# Reading the interface between a nanobody and a DUF3601 protein

The target is a DUF3601 domain-containing protein from a Chitinophagaceae bacterium, and the binder is a nanobody.

Target sequence: MTLQEFSLLPESDKATFVWSGKFQTYRNEEGFTIMLYKVEDFYVEVYYETNTNKRIAFIPIDKARRAELYFEFILN

Starting nanobody, numbered sequentially rather than by an antibody scheme: QVQLVETGGGLVQAGGSLRLSCAASGRTSSIKHMAWFRQAPGTEREFVALIIENGLTHYADSVKGRFVISRDNDKNMAYLQMNSLKSEDTAIYYCGATLGPNISEDYLLKQVNYWGQGTQVTVSS

Predicted starting complex, target first:
């Protein structure tokens, strides 16, 4: 499944795919905690509202965008 | 400078439940994330569950829907509620704590800074 095909899924199906993905790391943005998962050949950011941990969105990103957002994280 | 002590292990019948506790002491304010791992005889220590500093969680595929990790930062505790136990869950369970913010399921074992001594869980059929 491609990044674009993922983007078109209902939210429940997005949650199912991310549920079986490999957790990579997380980052903080103002008001959000963002958990990063690897799903097949792309990544998904799951946005949570920081104070409630309510899940807000699934944002698929490619490898280049992942490198931009997480360049300060060194993975071995 | 962080000590972790697991409790709550024991013998339980398949289908049963068990709750593990992990008490942290020492410089507990430096802990970022807490995790549970397990090791069966003749195998490598494997990831079970992770809880990050704000309480969000991640689980290994083999325990999803059956196990629940939680933490109480005020008491410096982490917990693992294990439900619907199977014989393949038999292992020594280890609590781990990380000081660094970077974590990844593939590398989490190397990222754990402190381990407990482990507690045995035995699931009989």
């Amino acid at each position: 499944m491609t990044l674009q095909e993922f983007s078109l899924l209902p939210e429940s199906d997005k949650a199912t795919f991310v549920w079986s993905g490999k957790f990579q790391t997380y980052r903080n943005e103002e008001g959000f905690t963002i958990m990063l998962y690897k799903v097949e050949d792309f990544y998904v950011e799951v946005y949570y509202e920081t104070n409630t941990n309510k899940r807000i969105a699934f944002i698929p990103i490619d490898k280049a965008r992942r490198a931009e957002l997480y360049f300060e994280f060194i993975l071995n | 400078q962080v000590q972790l002590v697991e409790t709550g292990g024991g013998l339980v019948q398949a289908g049963g439940s068990l709750r593990l506790s992990c008490a942290a002491s020492g410089r507990t304010s430096s802990i970022k994330h807490m995790a549970w791992f397990r090791q069966a005889p003749g195998t490598e220590r494997e990831f079970v569950a992770l809880i990050i500093e704000n309480g969000l969680t991640h689980y290994a595929d083999s325990v999803k829907g059956r196990f629940v990790i939680s933490r109480d930062n005020d008491k410096n505790m982490a917990y693992l509620q294990m439900n619907s136990l199977k014989s393949e869950d038999t292992a020594i369970y280890y609590c781990g704590a990380t000081l660094g913010p970077n974590i990844s399921e593939d590398y989490l074992l190397k990222q754990v800074n402190y381990w407990g001594q482990g507690t045995q869980v035995t699931v009989s059929s």

The site centers on target strands bearing F23, Y26, T33, M35 and Y48, flanked by W19, K22, N53 and F73. The nanobody approaches mainly through its CDR2 and CDR3 loops. All structures and changes in binding here come from calculation, not measurement.

Each candidate makes several swaps in the incumbent, the best nanobody so far. Those swaps carry forward only if the candidate replaces it.

## 1. Positions 59, 103 and 104

Swapping Y to F at position 59, I to V at 103 and S to D at 104 is predicted to weaken binding. In the incumbent's CDR3, I103 rests on target F23 and S104 pairs backbones with target Q24, while CDR2's Y59 grazes target W19. The candidate has no reliable pose, so the cause is unclear.

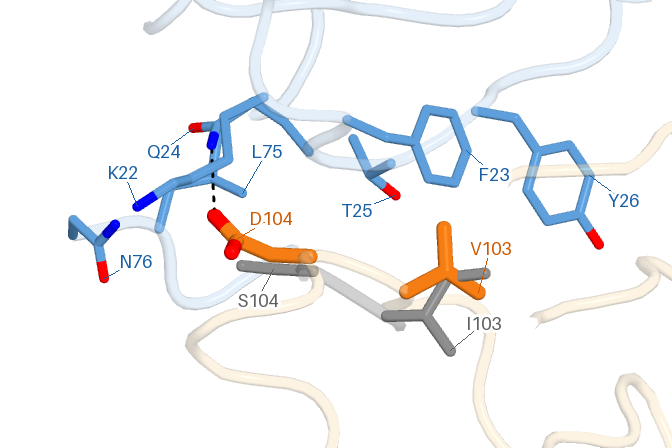
I to V at 103 and S to D at 104 near target F23 and Q24, with old side chains gray, new ones orange and target residues blue. The close-ups each come from a single predicted structure, whose polar contacts are dashed; the text follows the consensus of the predictions, so the two can differ.

## 2. Positions 52, 56 and 106

With I to V at position 52, L to G at 56 and D to I at 106, predicted affinity decreases. Binder I52 lies against target Y26, L56 against target T33, M35, Y48 and N53, and D106 forms a salt bridge with target K22. No dependable pose emerges, plausibly because both nonpolar bulk and a charge are removed.

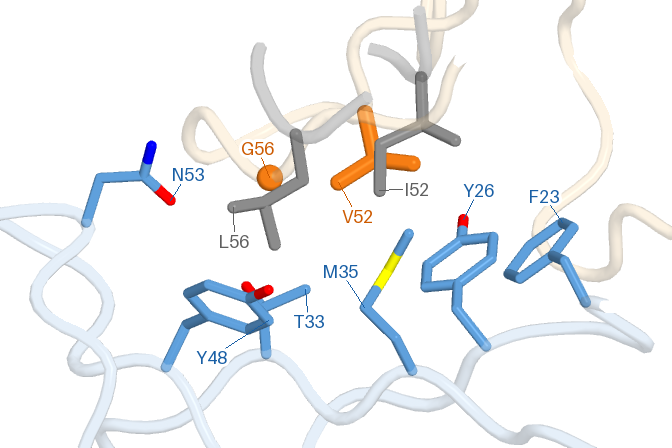
L to G at 56 and I to V at 52, with target Y26, M35 and Y48.

## 3. Positions 54, 55 and 103

The combination of N to Y at position 54, G to S at 55 and I to G at 103 is disfavored by the calculation, and its placement is uncertain. Binder N54 hydrogen-bonds to target T33, which a bulky ring may not manage. Glycine at 103 also leaves no side chain to cover target F23.

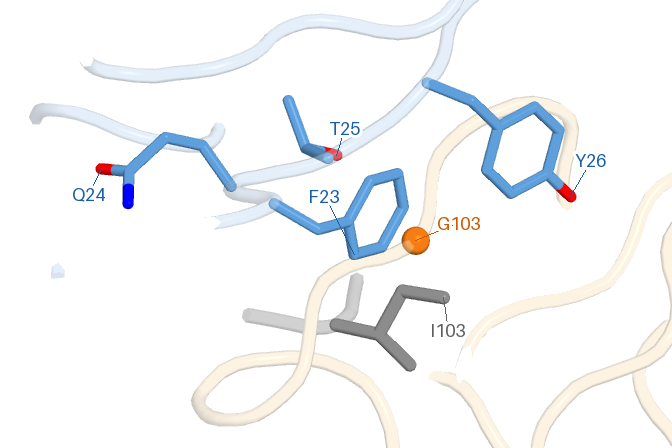
I to G at 103, beside target F23 and Y26.

## 4. Positions 58 and 104

Changing H to A at position 58 and S to N at 104 is predicted to be beneficial, giving a new incumbent. CDR2's A58 still meets target F23, perhaps fitting more easily than histidine. Yet binder N104 only brushes target Q24 and T25, losing serine's backbone pairing, and binder E53 loses its hydrogen bond to target Y26. The contacts do not account for the gain.

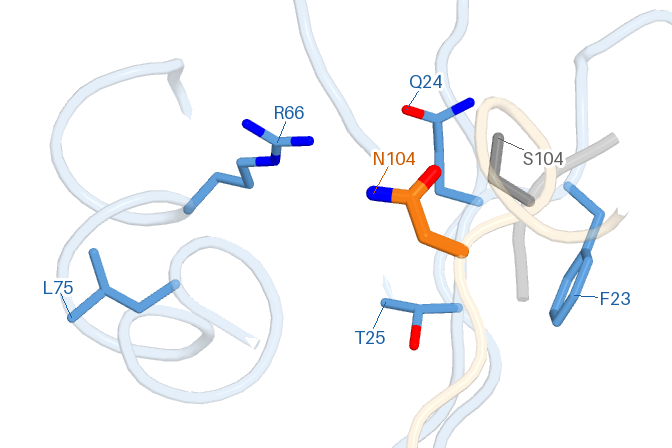
S to N at 104, near target Q24 and T25.

## 5. Positions 101 and 103

A candidate with P to S at position 101 and I to V at 103 is predicted to bind more tightly and becomes the incumbent. Binder P101 hardly reaches target Y26, whereas S101 makes a backbone hydrogen bond to it. Replacing proline frees a backbone NH and relaxes the loop, which may help. Binder V103 keeps what isoleucine has by now: a backbone hydrogen bond to target T25 and packing against Y26.

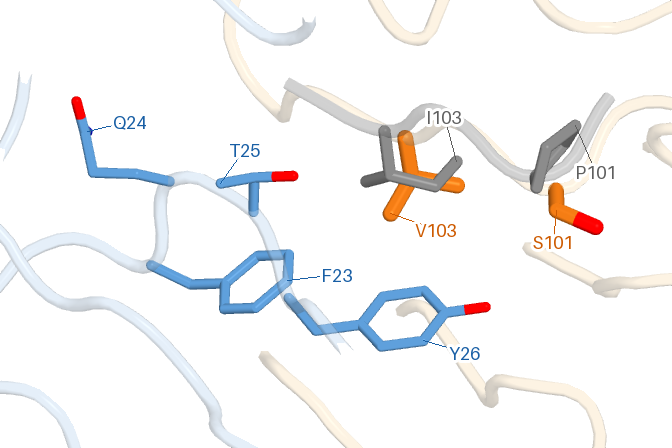
I to V at 103 and P to S at 101, with target T25 and Y26.

## 6. Positions 53, 104 and 105

The swaps E to W at position 53, N to R at 104 and E to I at 105 are predicted to strengthen binding, and all carry forward. Binder E53 has no stable partner, but W53 lies against target Y26 and T50. Binder R104 reaches target F73 and hydrogen-bonds to the backbone of target N76. Binder I105 retains glutamate's backbone pairing with target Q24 and packs against F23 and Q24. Added nonpolar contact may outweigh the loss of binder D106's salt bridge.

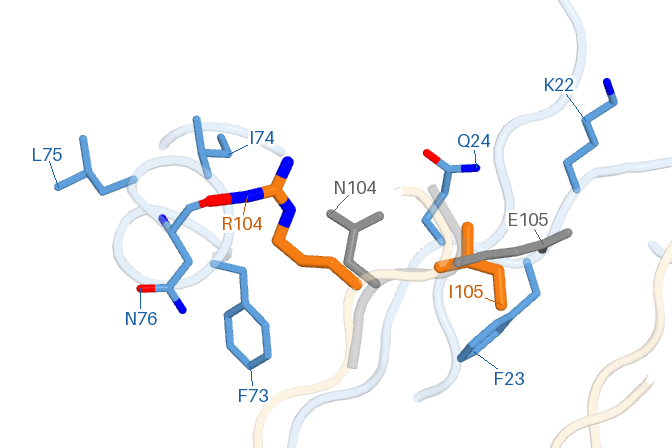
E to I at 105 and N to R at 104, with target F23, Q24, F73 and N76.

## 7. Positions 50, 58 and 104

Predicted affinity decreases sharply with L to S at position 50, A to I at 58 and R to I at 104. Binder L50 and A58 both touch target F23, so serine may leave a gap while isoleucine crowds the ring. Isoleucine at 104 also lacks a side-chain hydrogen-bond donor. Without a trustworthy pose, these remain guesses.

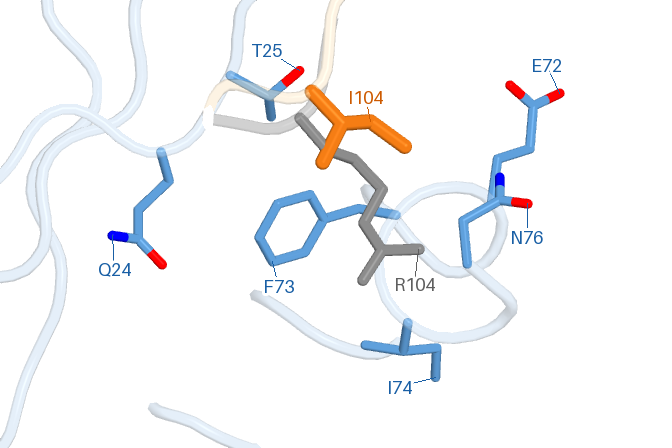
R to I at 104, near target F73 and N76.

## 8. Positions 57, 58 and 103

Introducing T to S at position 57, A to R at 58 and V to L at 103 is predicted to be strongly deleterious, and the complex cannot be modelled with confidence. Binder T57 only skims target M35 and Y37. Likelier problems are a long, charged arginine beside target F23, or leucine's different shape against target Y26.

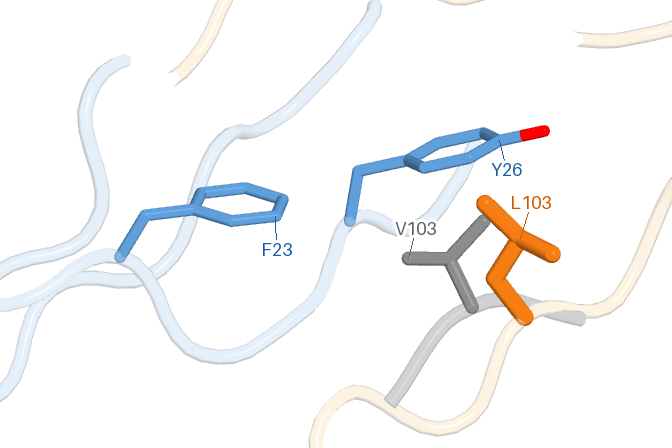
V to L at 103, overlaid on the incumbent's pose, with target F23 and Y26.

## 9. Positions 102, 104 and 107

Next, N to S at position 102, R to N at 104 and Y to N at 107 are together favored by the calculation, and this candidate takes over. Binder N104 gives up arginine's packing but still hydrogen-bonds to the backbone of target N76. Binder S102 and N107 make little or no contact. The salt bridge from binder D106 to target K22 returns as binder D61 leaves that lysine, which may contribute.

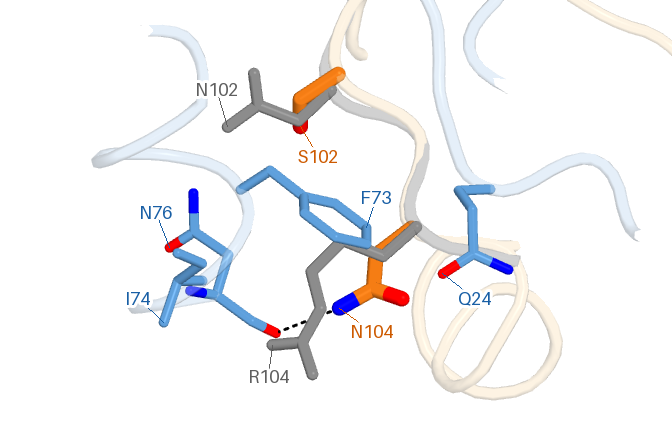
R to N at 104 and N to S at 102, with target F73 and N76.

## 10. Positions 33 and 58

Pairing H to L at position 33 with A to G at 58 is predicted to weaken binding greatly, leaving no convincing pose. CDR1's H33 both packs against and hydrogen-bonds to target Y26, and leucine cannot supply that bond. Glycine removes the methyl group that meets target F23. Either loss could matter.

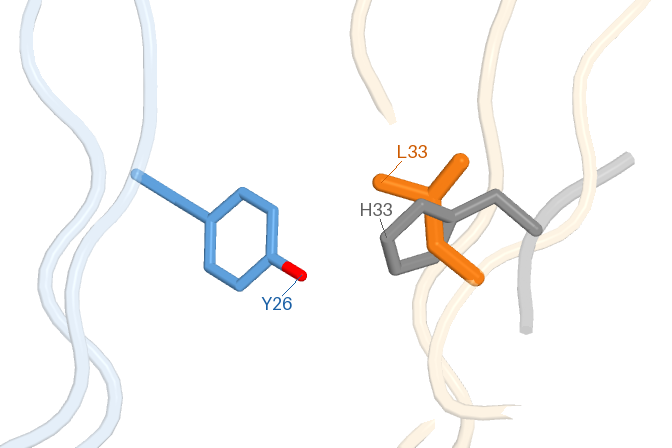
H to L at 33, beside target Y26.

## 11. Positions 53, 54 and 56

The candidate carrying W to Y at position 53, N to R at 54 and L to N at 56 is predicted to bind more weakly. Binder Y53 stays on target Y26 and gains a hydrogen bond to target N28. However, binder R54 loses the side-chain bonds to target T33 and N53, and binder N56 keeps only target M35 from leucine's broad patch. The losses apparently outweigh the gain.

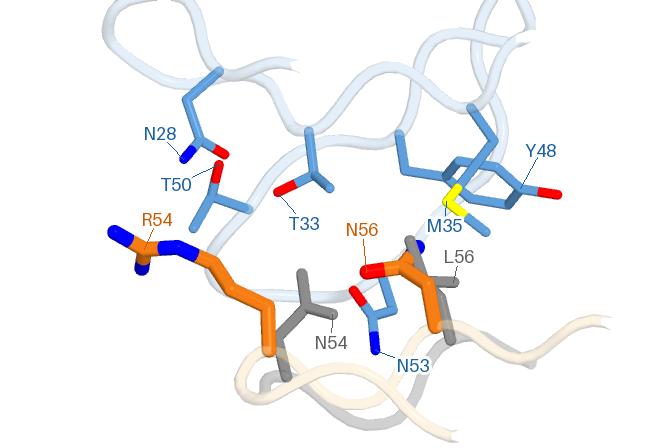
L to N at 56 and N to R at 54, with target T33, M35, Y48 and N53.

## 12. Positions 53, 55 and 103

With W to S at position 53, G to A at 55 and V to N at 103, predicted affinity decreases steeply. Binder A55 touches target N53, but S53 loses tryptophan's contacts and N103 leaves target F23 and Y26. The pose shifts, breaking binder I105's backbone pairing with target Q24 and bringing binder D106 near the like-charged target E72. The hydrophobic side chains may have been anchoring the loops.

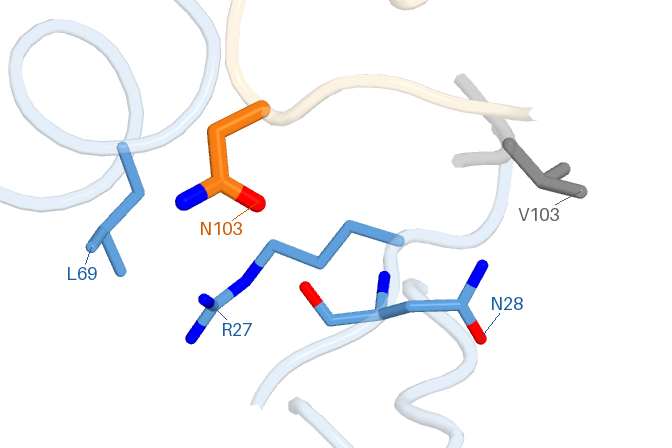
V to N at 103, with the incumbent overlaid on the new pose, near target R27, N28 and L69.

## 13. Positions 55, 56 and 59

The calculation strongly disfavors G to A at position 55, L to W at 56 and Y to D at 59. Binder A55 changes little, and D59 loses a faint contact with target W19. Binder W56 keeps leucine's partners and adds target T50, but binder W53 comes off target Y26 and T50, and binder N54 loses its bond to target T33. The larger ring seems to displace its neighbors.

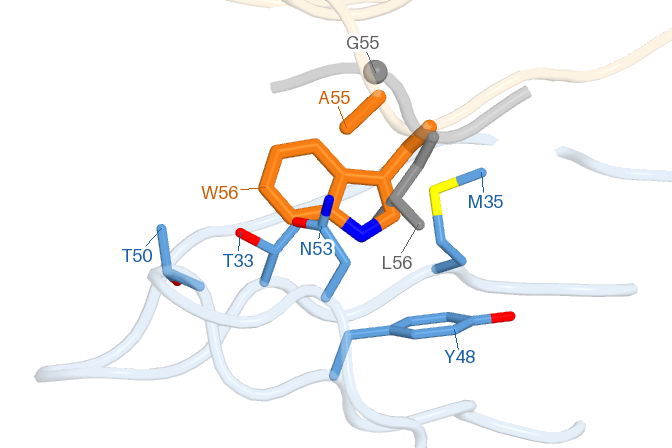
L to W at 56 and G to A at 55, with target T33, M35, T50 and N53.

## 14. Positions 56, 58 and 105

Swapping L to R at position 56, A to L at 58 and I to F at 105 is predicted to be highly deleterious. No reliable pose is found. Arginine would bring charge to the patch around target M35, and the other swaps both add bulk beside target F23, where room may be limited.

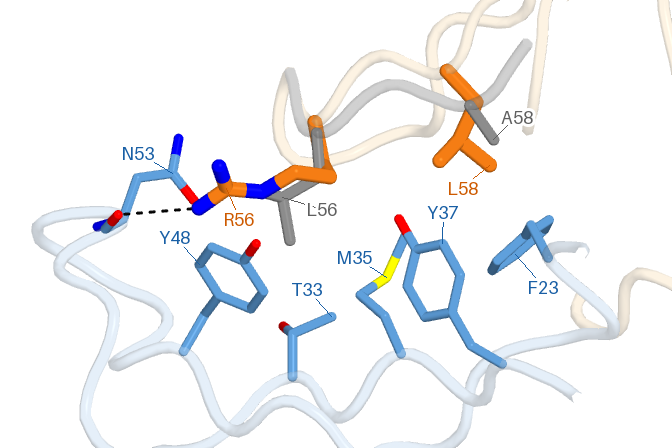
L to R at 56 and A to L at 58, with target F23, M35 and Y48.

## 15. Positions 33, 56 and 104

A candidate combining H to K at position 33, L to A at 56 and N to Q at 104 is predicted to bind far more weakly, with its pose unresolved. Lysine has no ring to lay against target Y26, and alanine probably cannot span target M35 and Y48. Glutamine preserves asparagine's amide, though with a longer reach toward target N76.

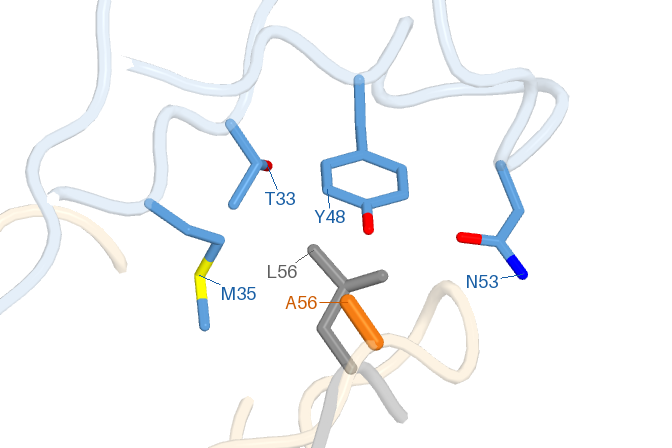
L to A at 56, facing target T33, M35, Y48 and N53.

## 16. Positions 33 and 53

Changing H to S at position 33 and W to N at 53 is predicted to weaken binding substantially. Neither new residue holds a target contact, where both old rings pack against target Y26. Binder N54 also loses a hydrogen bond to target N53. New bonds from binder S102 to target T25 and Y26 apparently cannot compensate.

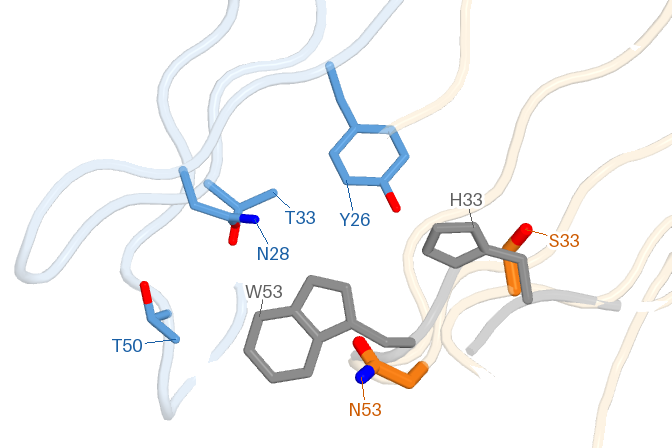
W to N at 53 and H to S at 33, with target Y26 and T50.

## 17. Positions 50, 55 and 105

For L to I at position 50, G to T at 55 and I to V at 105, predicted affinity decreases markedly. Binder I50 and V105 keep their predecessors' partners, and T55 gains a hydrogen bond to target N53, so the contacts leave the drop unexplained. Glycine may allow a CDR2 turn that other residues strain.

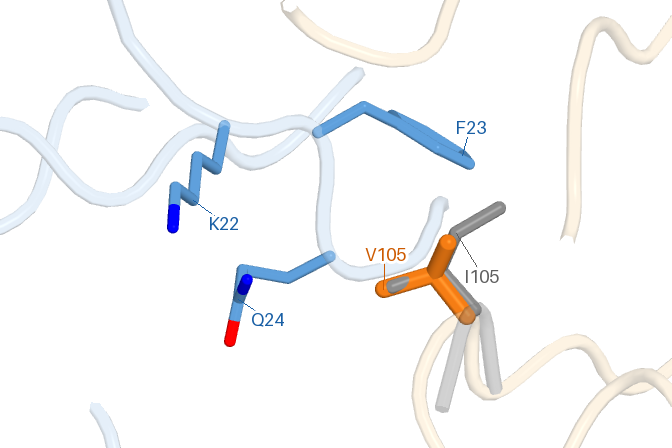
I to V at 105, beside target K22, F23 and Q24.

## 18. Positions 55, 56 and 105

Together, G to W at position 55, L to Q at 56 and I to V at 105 are heavily disfavored by the calculation. Binder W55 leans on target N53, and V105 preserves isoleucine's contacts. Binder Q56 hydrogen-bonds to target N53 but no longer covers target T33, while binder N54 loses a bond to target N53. This rearranged CDR2 tip probably fits less well.

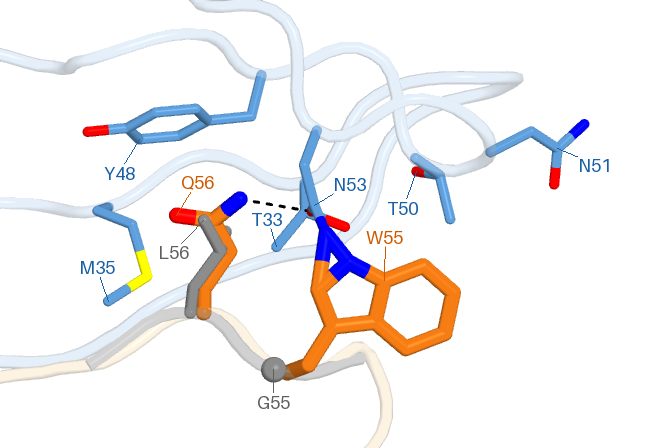
L to Q at 56 and G to W at 55, with target M35, Y48 and N53.

## 19. Positions 52 and 56

Swapping I to E at position 52 and L to I at 56 is predicted to be severely deleterious, and no credible pose results. Glutamate would put a charge where binder I52 packs against target Y26. Isoleucine at 56 stays hydrophobic but branches closer to the backbone, so shape may also matter.

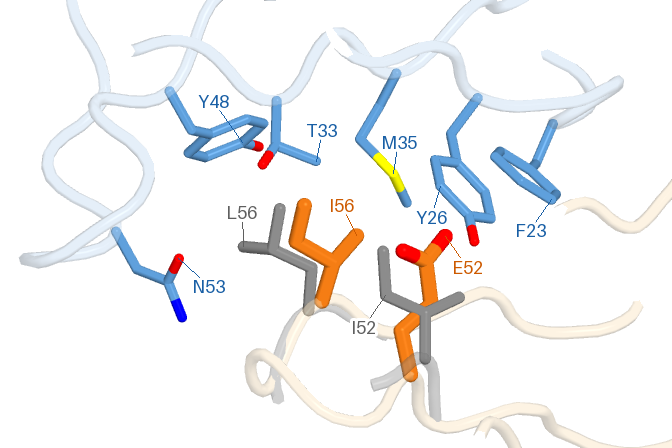
L to I at 56 and I to E at 52, overlaid on the incumbent's pose, with target Y26, M35 and Y48.

## What the predictions favor

Candidate 9 is the best overall, with a confidently modelled interface and much stronger predicted binding than the start. It carries the substitutions W53, A58, S101, S102, V103, N104, I105 and N107.

Final sequence: QVQLVETGGGLVQAGGSLRLSCAASGRTSSIKHMAWFRQAPGTEREFVALIIWNGLTAYADSVKGRFVISRDNDKNMAYLQMNSLKSEDTAIYYCGATLGSSVNIDNLLKQVNYWGQGTQVTVSS

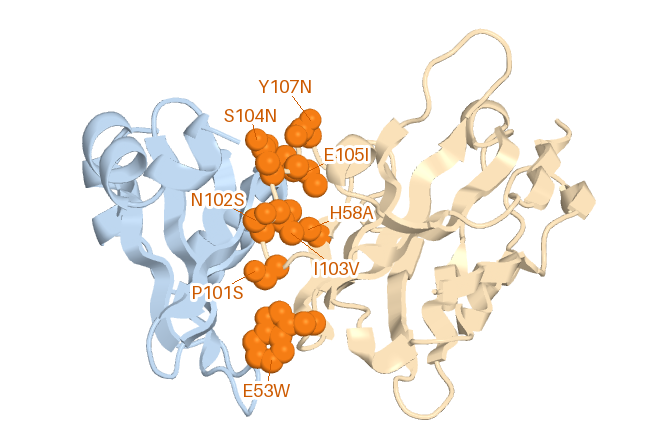
The final complex, with the target pale blue, the binder pale orange and side chains that differ from the start as orange spheres.

The predictions favor close-fitting cover for the target's aromatic residues. Target F23 takes the binder's nonpolar L50, small A58, and branched V103 and I105. Target Y26 takes binder I52 and V103, a large ring at 53, and a histidine at 33 that both packs and hydrogen-bonds. The patch around target M35 and Y48 suits binder L56, preceded by G55 and the hydrogen-bonding N54.

Polar contacts complete the modelled interface. The backbones of binder S101, V103 and I105 bond to target Y26, T25 and Q24. Binder N104 reaches the backbone of target N76, D106 pairs with target K22, and framework K64 bonds to the backbones of target W19 and G21.

The calculations argue against replacing binder H33, G55 or L56, moving away from alanine at 58, or putting small polar residues at 53 and 103. Because every swap comes with others, these preferences are inferences from combinations, and a gained contact alone does not guarantee better predicted binding.